Biochemist: What surface does the binder cover on this target, the DUF3597 domain-containing protein from Granulibacter bethesdensis?

The target sequence is MSLFNSIVDKIVHYASNLVSGAKADPASAKPEPGETSTASSGAVSGTGSSLQSVDIGATLSRLAEQHGQGLNWQSSIVDLLKLLGLDSSLQARQTLANELNVHAGEAGSAEQNIALHQAVVQKLAAHGGKWPG

The starting minibinder is SLRARTLALIEEARKQPDMDLVRELLEEMAKAIARGASDGTVRRIKRRILSVLERDERVFKRVGSPYYREAREMRGKVRAL

The predicted pose of the binder on its target:
Amino acid sequence: MSLFNSIVDKIVHYASNLVSGAKADPASAKPEPGETSTASSGAVSGTGSSLQSVDIGATLSRLAEQHGQGLNWQSSIVDLLKLLGLDSSLQARQTLANELNVHAGEAGSAEQNIALHQAVVQKLAAHGGKWPG
Amino acid sequence: SLRARTLALIEEARKQPDMDLVRELLEEMAKAIARGASDGTVRRIKRRILSVLERDERVFKRVGSPYYREAREMRGKVRAL
Repeated sequence: MSLFNSIVDKIVHYASNLVSGAKADPASAKPEPGETSTASSGAVSGTGSSLQSVDIGATLSRLAEQHGQGLNWQSSIVDLLKLLGLDSSLQARQTLANELNVHAGEAGSAEQNIALHQAVVQKLAAHGGKWPG
Repeated sequence: SLRARTLALIEEARKQPDMDLVRELLEEMAKAIARGASDGTVRRIKRRILSVLERDERVFKRVGSPYYREAREMRGKVRAL
């Protein structure tokens, strides 16, 4: 699993989790309702690698309100990773940059971080995600 | 003191996630001051910090990042050290 796939998985997880959390108030003691596999969404999907039908902008905006007011996830790769609860260290960013073949500047420089953020956004869009624009 | 002002800027840079290189260089400067390094050594590190910040400001401004203001502010503060 690549670090990029971890980003995708977190976005899908938070999109699902935020919807569930909003509906759980009176039945919060219902940890495992009997999900049926007869509905089109009844199968438990273990794959979090698809962004199809995920509104990334809405998901991240809500997450920022809850966890990371002041994080500039729209323009900063470090803030995006922090918002998702992922490793945002320079080493993690260099690993992600190598995965995405991003070599725009010195490690830790604004040039490199901005190029890395742009590459991640482009790849998220390629996975079917809707990025705010 | 110079060391105290430098340490304050490290904490400020820590709040700016796209300033990892600047923060690392400020830490190097603070360590040099603490070990009694020459004024020339400390000034050389300061010049590199200023050069990096000038480049960061231009890059942020070119791409429309709000962090160009933080880079400009930090550059002024480092220059005043």

Structural biologist: A patch of helices and loops. The target offers hydrophobic Val78, Ala110 and Ile114, polar Asn72 and Asn113, and charged Asp79, Arg93, Glu106 and Glu111. Every structure and binding change here is a computed prediction, with no measurement behind it.

Biochemist: Taking the starting binder as the parent, would Leu21His/Val63Ile be a gain or a loss?

Structural biologist: A predicted loss. In the parent, Leu21 on helix 2 rests against the target's Glu106, and Val63 on helix 3 against its Ile114. The mutant has no reliable placement, so its contacts offer no explanation.

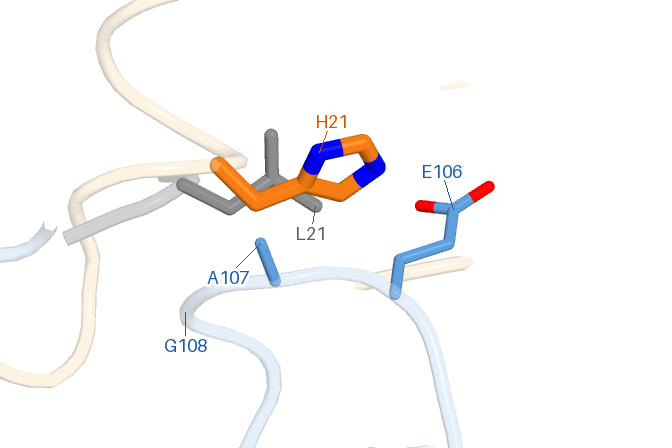
Leu21His near the target's Glu106 and Gly108, with the old side chain gray, the new one orange and target residues blue. Here and below, any dashes link polar atoms that lie close in one sampled model; a bond that most other predictions lack is treated as absent in the text.

Biochemist: Does Ile10Ala/Glu24Ile bind more tightly than the parent?

Structural biologist: Yes, it is predicted to, and it becomes the parent. Position 10, on helix 1, makes no lasting target contact, and position 24, on helix 2, only grazes the target's Leu90 either way. The binder's Asp20 gains packing on Leu90 and its Leu21 on Gly108, though its Asp18 loses a hydrogen bond to Ser76. Neither mutation can take sole credit.

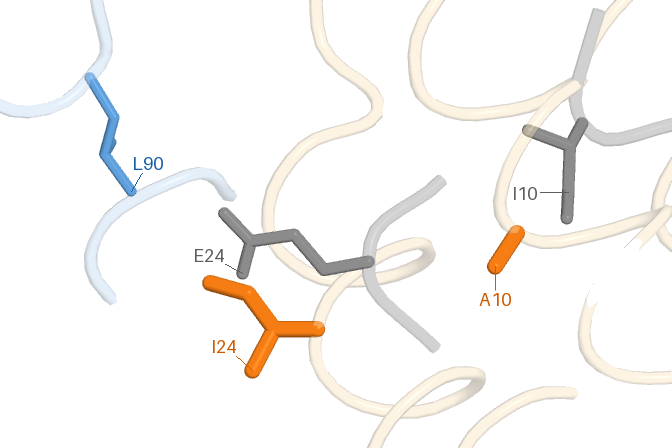
Ile10Ala/Glu24Ile, with the target's Leu90.

Biochemist: True or false: Ile24Gln changes binding very little.

Structural biologist: False; predicted binding deteriorates. Both side chains merely brush the target's Leu90. Perhaps a hydrophobic residue suits that greasy neighbour better than a polar one.

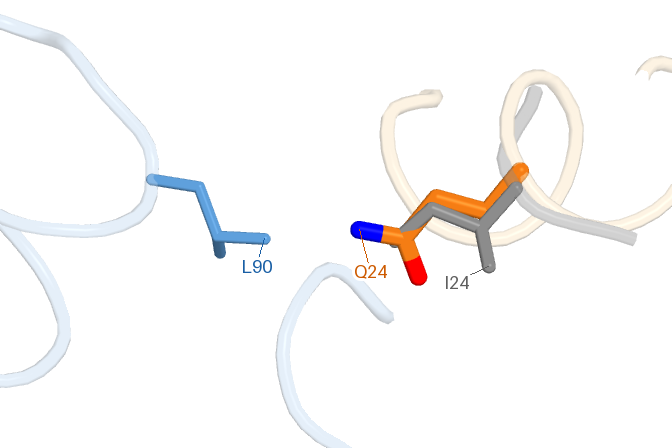
Ile24Gln beside the target's Leu90.

Biochemist: With Pro17Arg, is binding tightened or loosened?

Structural biologist: Greatly loosened, by the look of the prediction. Pro17 lies in a binder loop against the target's Val78, and the arginine mutant finds no convincing pose. Proline's compact, rigid ring may hold that loop in shape.

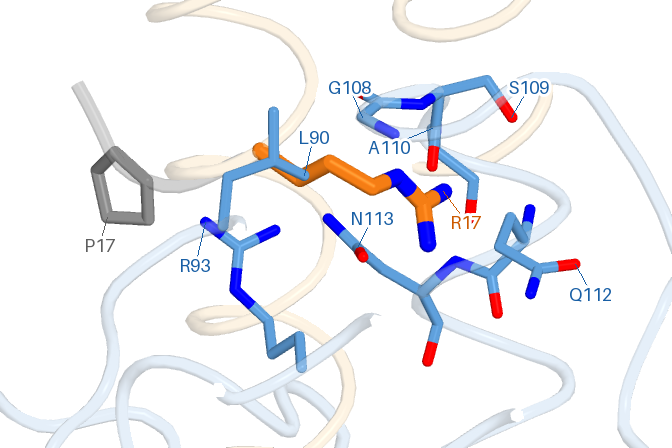
Pro17Arg laid onto the parent's pose, near the target's Arg93, Ala110 and Asn113.

Biochemist: Is Val52Ala a gain or a loss?

Structural biologist: A computed gain, and our new parent. Neither residue at this helix 3 position keeps contact with the target, so the effect is presumably indirect. The binder's Asp18 shifts, giving up side-chain contact with Asn113 to hydrogen-bond with Ser76 and touch Val78, close to the like-charged Asp79. Its Asp20 leaves Leu90. That exchange doesn't clearly explain the gain.

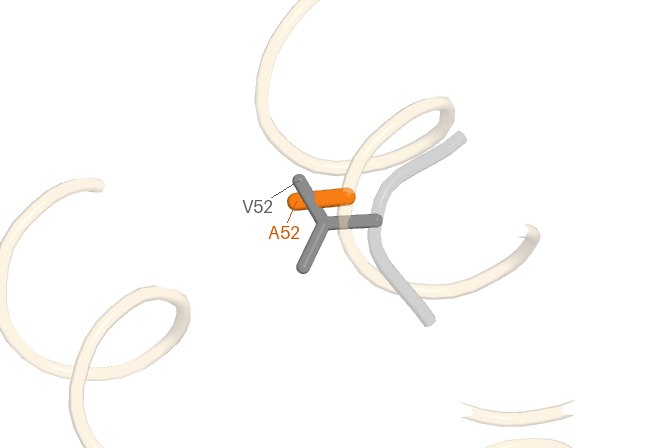
Val52Ala, with no target residue close enough to draw.

Biochemist: On this parent, does Leu21His/Val63Ile bind more tightly?

Structural biologist: No, far less tightly in the prediction. Leu21 touches the target's Glu106, Gly108 and Ser109; histidine drops Glu106 but still hydrogen-bonds to the Gly108 backbone. Ile63 meets Ile114 as valine does. The binder also loses Arg48's salt bridge to Glu106 and Val59's packing on Ala110.

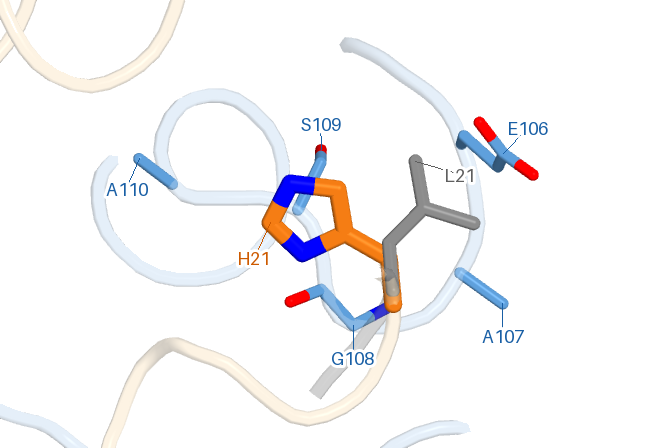
Leu21His against the target's Glu106 to Ala110.

Biochemist: True or false: Leu21His/Val59Leu makes little difference.

Structural biologist: True, as modelled, so the parent stays. His21 and Arg48 again lose the target's Glu106. On helix 3, Leu59 keeps Glu111 but not Ala110, and Asp56 loses its hydrogen bond to Ala110. The binder's Pro66 and Tyr67 gain packing on Asn72. Histidine is tolerable here, which casts suspicion on Val63Ile, although compensation by Leu59 is possible.

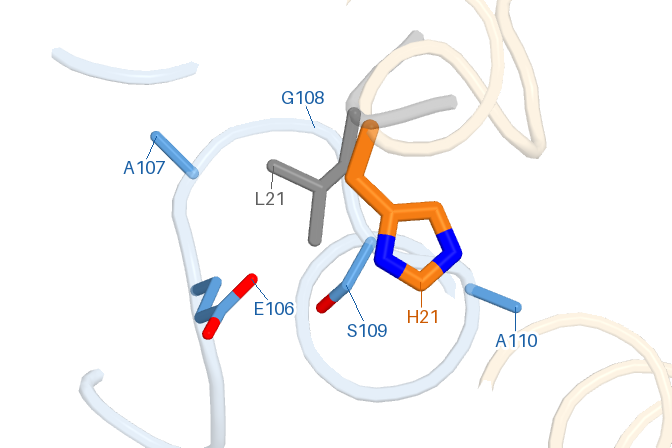
Leu21His with the target's Gly108, Ser109 and their neighbours.

Biochemist: Does Asp18Asn/Pro66His tighten or loosen binding?

Structural biologist: It is predicted to loosen it sharply. Asn18, in the binder's loop, hydrogen-bonds to the target's Asn113 but gives up Ser76 and Val78. His66, on helix 4, loses proline's faint touch on Asn72, and Asp20 loses its backbone hydrogen bond to Gly108. Removing a charge near the target's Asp79 might sound helpful, but any benefit is outweighed.

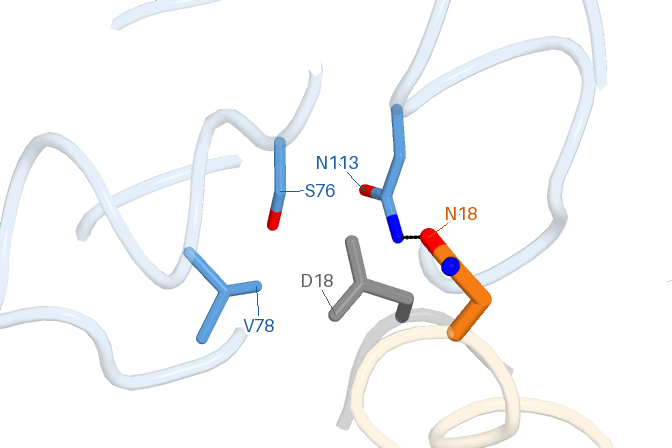
Asp18Asn near the target's Ser76, Val78 and Asn113.

Biochemist: Would Asp20Leu/Val59Pro be a gain or a loss?

Structural biologist: A large predicted loss, with no dependable pose. Leucine cannot replace Asp20's salt bridge to the target's Arg93. Proline, lacking a backbone amide hydrogen, may distort helix 3 where Val59 meets Ala110 and Glu111. Either could be responsible.

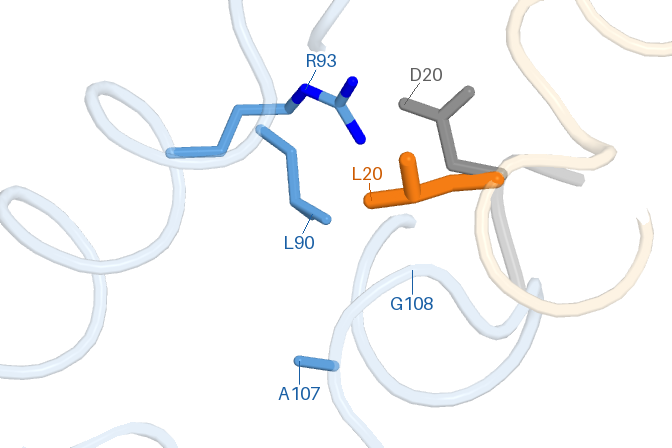
Asp20Leu laid onto the parent's pose, near the target's Leu90, Arg93 and Gly108.

Biochemist: Is Pro17Ser/Val63Ile a tighter binder than the parent?

Structural biologist: No, a weaker one by prediction. Ser17 keeps the target's Val78 and adds a hydrogen bond to Asp79, while Ile63 stays on Ile114. The contacts don't explain the decline; a floppier loop or the extra bulk at 63 might.

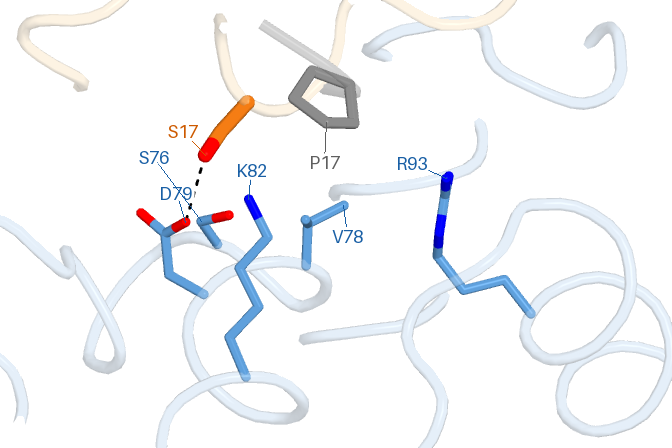
Pro17Ser near the target's Val78 and Asp79.

Biochemist: True or false: Ile24Leu/Asp56Tyr/Arg62Ser leaves binding much as it is.

Structural biologist: True in the model, and we keep the parent. Leu24 still skims the target's Leu90. Tyr56 moves aspartate's hydrogen bond from the Ala110 backbone to that of Gly108 and lies on Ser109 and Ala110. Ser62 loses arginine's marginal contact with Glu111. The binder's Val63 gains Ser75, but its Asp20 and Leu21 lose their backbone bonds to Gly108, so the changes may cancel.

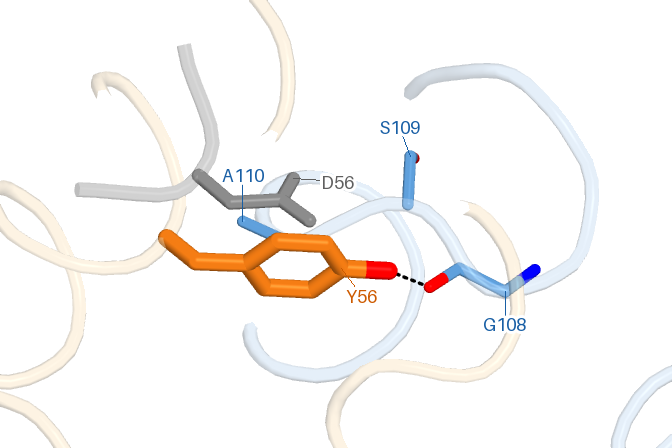
Asp56Tyr beside the target's Gly108, Ser109 and Ala110.

Biochemist: With Pro17Trp/Asp18Leu/Asp20Ile, is binding tightened or loosened?

Structural biologist: Much loosened, the prediction suggests, and the placement is uncertain. These hydrophobic side chains cannot reproduce Asp18's hydrogen bond to the target's Ser76 or Asp20's pairing with Arg93, and tryptophan may be too bulky beside Val78.

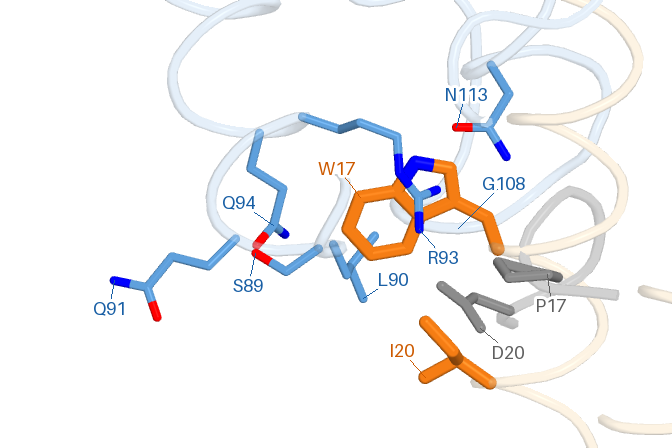
Pro17Trp/Asp20Ile laid onto the parent's pose, near the target's Leu90, Arg93 and Asn113.

Biochemist: Gain or loss for Asp18Lys/Asp20Ala/Tyr67Leu?

Structural biologist: A heavy computed loss, again without a trustworthy pose. The mutant reverses the charge at 18, removes the partner of the target's Arg93, and deletes the hydroxyl by which Tyr67, on helix 4, bonds to the target's Asp79. Their shares can't be separated.

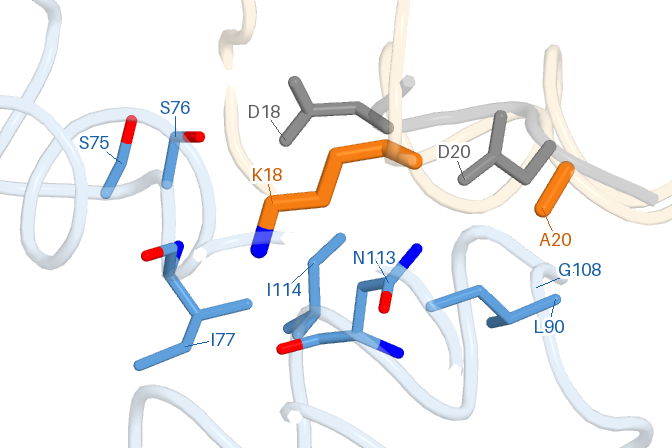
Asp18Lys/Asp20Ala laid onto the parent's pose, near the target's Ser76, Leu90 and Asn113.

Biochemist: Does Lys15Arg/Leu21Tyr/Phe60Leu bind more tightly?

Structural biologist: Yes, as predicted, making it the parent. Position 15, on helix 1, has no persistent target contact. Tyr21 keeps the target's Glu106 and Ser109 and the backbone bond to Gly108, while Leu60 covers Ala110 and Ile114 as phenylalanine does. The binder's Asp18 moves from Ser76, Val78 and Asp79 to Ala110 and Asn113, and its Asp20 regains Leu90. Less charge repulsion may help, but no single mutation is isolated.

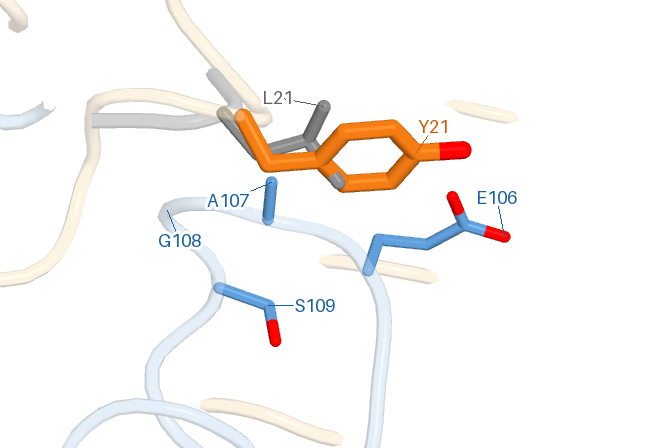
Leu21Tyr along the target's Glu106 to Ser109.

Biochemist: True or false: Asp18Glu has little effect.

Structural biologist: True, for predicted binding, so Asp18 stays. Glutamate keeps the hydrogen bond to the target's Asn113 and loses packing on Ala110, while the binder's Tyr21 picks up Gly108. Either acid seems to serve.

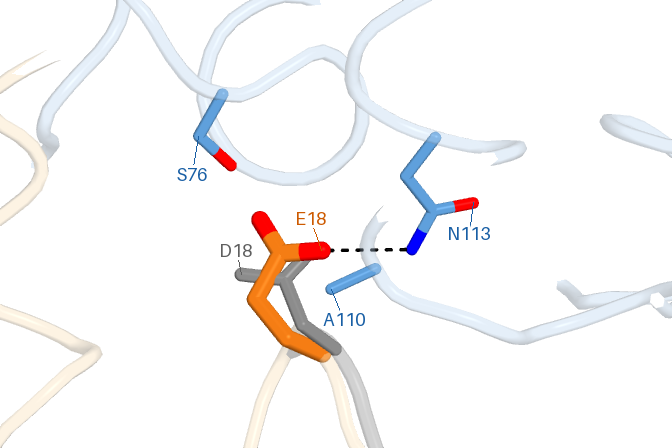
Asp18Glu near the target's Ser76, Ala110 and Asn113.

Biochemist: Is binding tightened or loosened by Asp18Tyr/Val63Ser?

Structural biologist: Loosened considerably, going by the model. Tyr18 touches the target's Ala110 but loses the Asn113 hydrogen bond. Ser63 still meets Ile114, though a small polar residue is probably a poorer partner for that hydrophobic side chain.

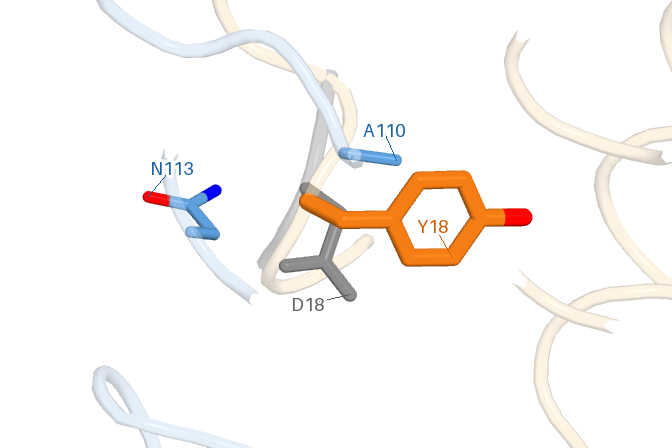
Asp18Tyr beside the target's Ala110 and Asn113.

Biochemist: Would Met19Gly/Arg23Ala be a gain or a loss?

Structural biologist: A predicted gain, and it is carried forward. Both sit on helix 2. Position 19 hardly reaches the target's Gly108 either way, and Ala23 loses arginine's slight contact with Leu90. The binder's Tyr21 gains packing on Gly108 and its Asp56 a hydrogen bond to the Ala110 backbone, while its Asp20 loses the backbone bond to Gly108. Smaller side chains may let the neighbours settle better.

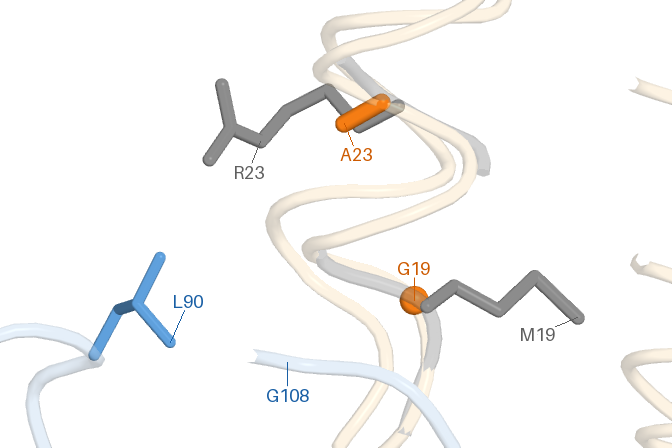
Met19Gly/Arg23Ala near the target's Leu90 and Gly108.

Biochemist: Which design is best overall?

Structural biologist: That one, carrying Ile10Ala/Lys15Arg/Met19Gly/Leu21Tyr/Arg23Ala/Glu24Ile/Val52Ala/Phe60Leu. It is predicted to bind far better than the start, with a confidently modelled interface.

Its sequence is SLRARTLALAEEARRQPDGDYVAILLEEMAKAIARGASDGTVRRIKRRILSALERDERVLKRVGSPYYREAREMRGKVRAL

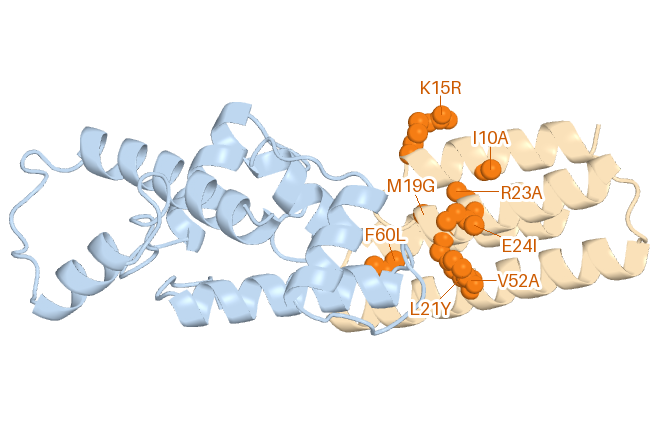
The final complex, with the target pale blue, the binder pale orange and side chains that differ from the start as orange spheres.

Biochemist: So what does this target want from a binder?

Structural biologist: The predictions favor proline at binder position 17 against the target's Val78, an acid at 18 bonding to Asn113, and aspartate at 20 paired with Arg93. Tyr21 lies along the target's Glu106 to Ser109 loop, and a hydrophobic residue is preferred at 24, near Leu90. The binder's Val59, Leu60 and Val63 give aliphatic cover to the Ala110 and Ile114 patch, with Asp56 bonding to the backbone beside them. Its Pro66 rests on Asn72, and its Tyr67 hydrogen-bonds to Asn72 and Asp79. Trimming side chains outside the main contacts can help, as at 52.

The predictions argue against arginine at 17 and glutamine at 24. They also disfavor removing the acids at 18 and 20, replacing Val63 with isoleucine or serine, and putting proline into helix 3, though those warnings rest on combined mutations.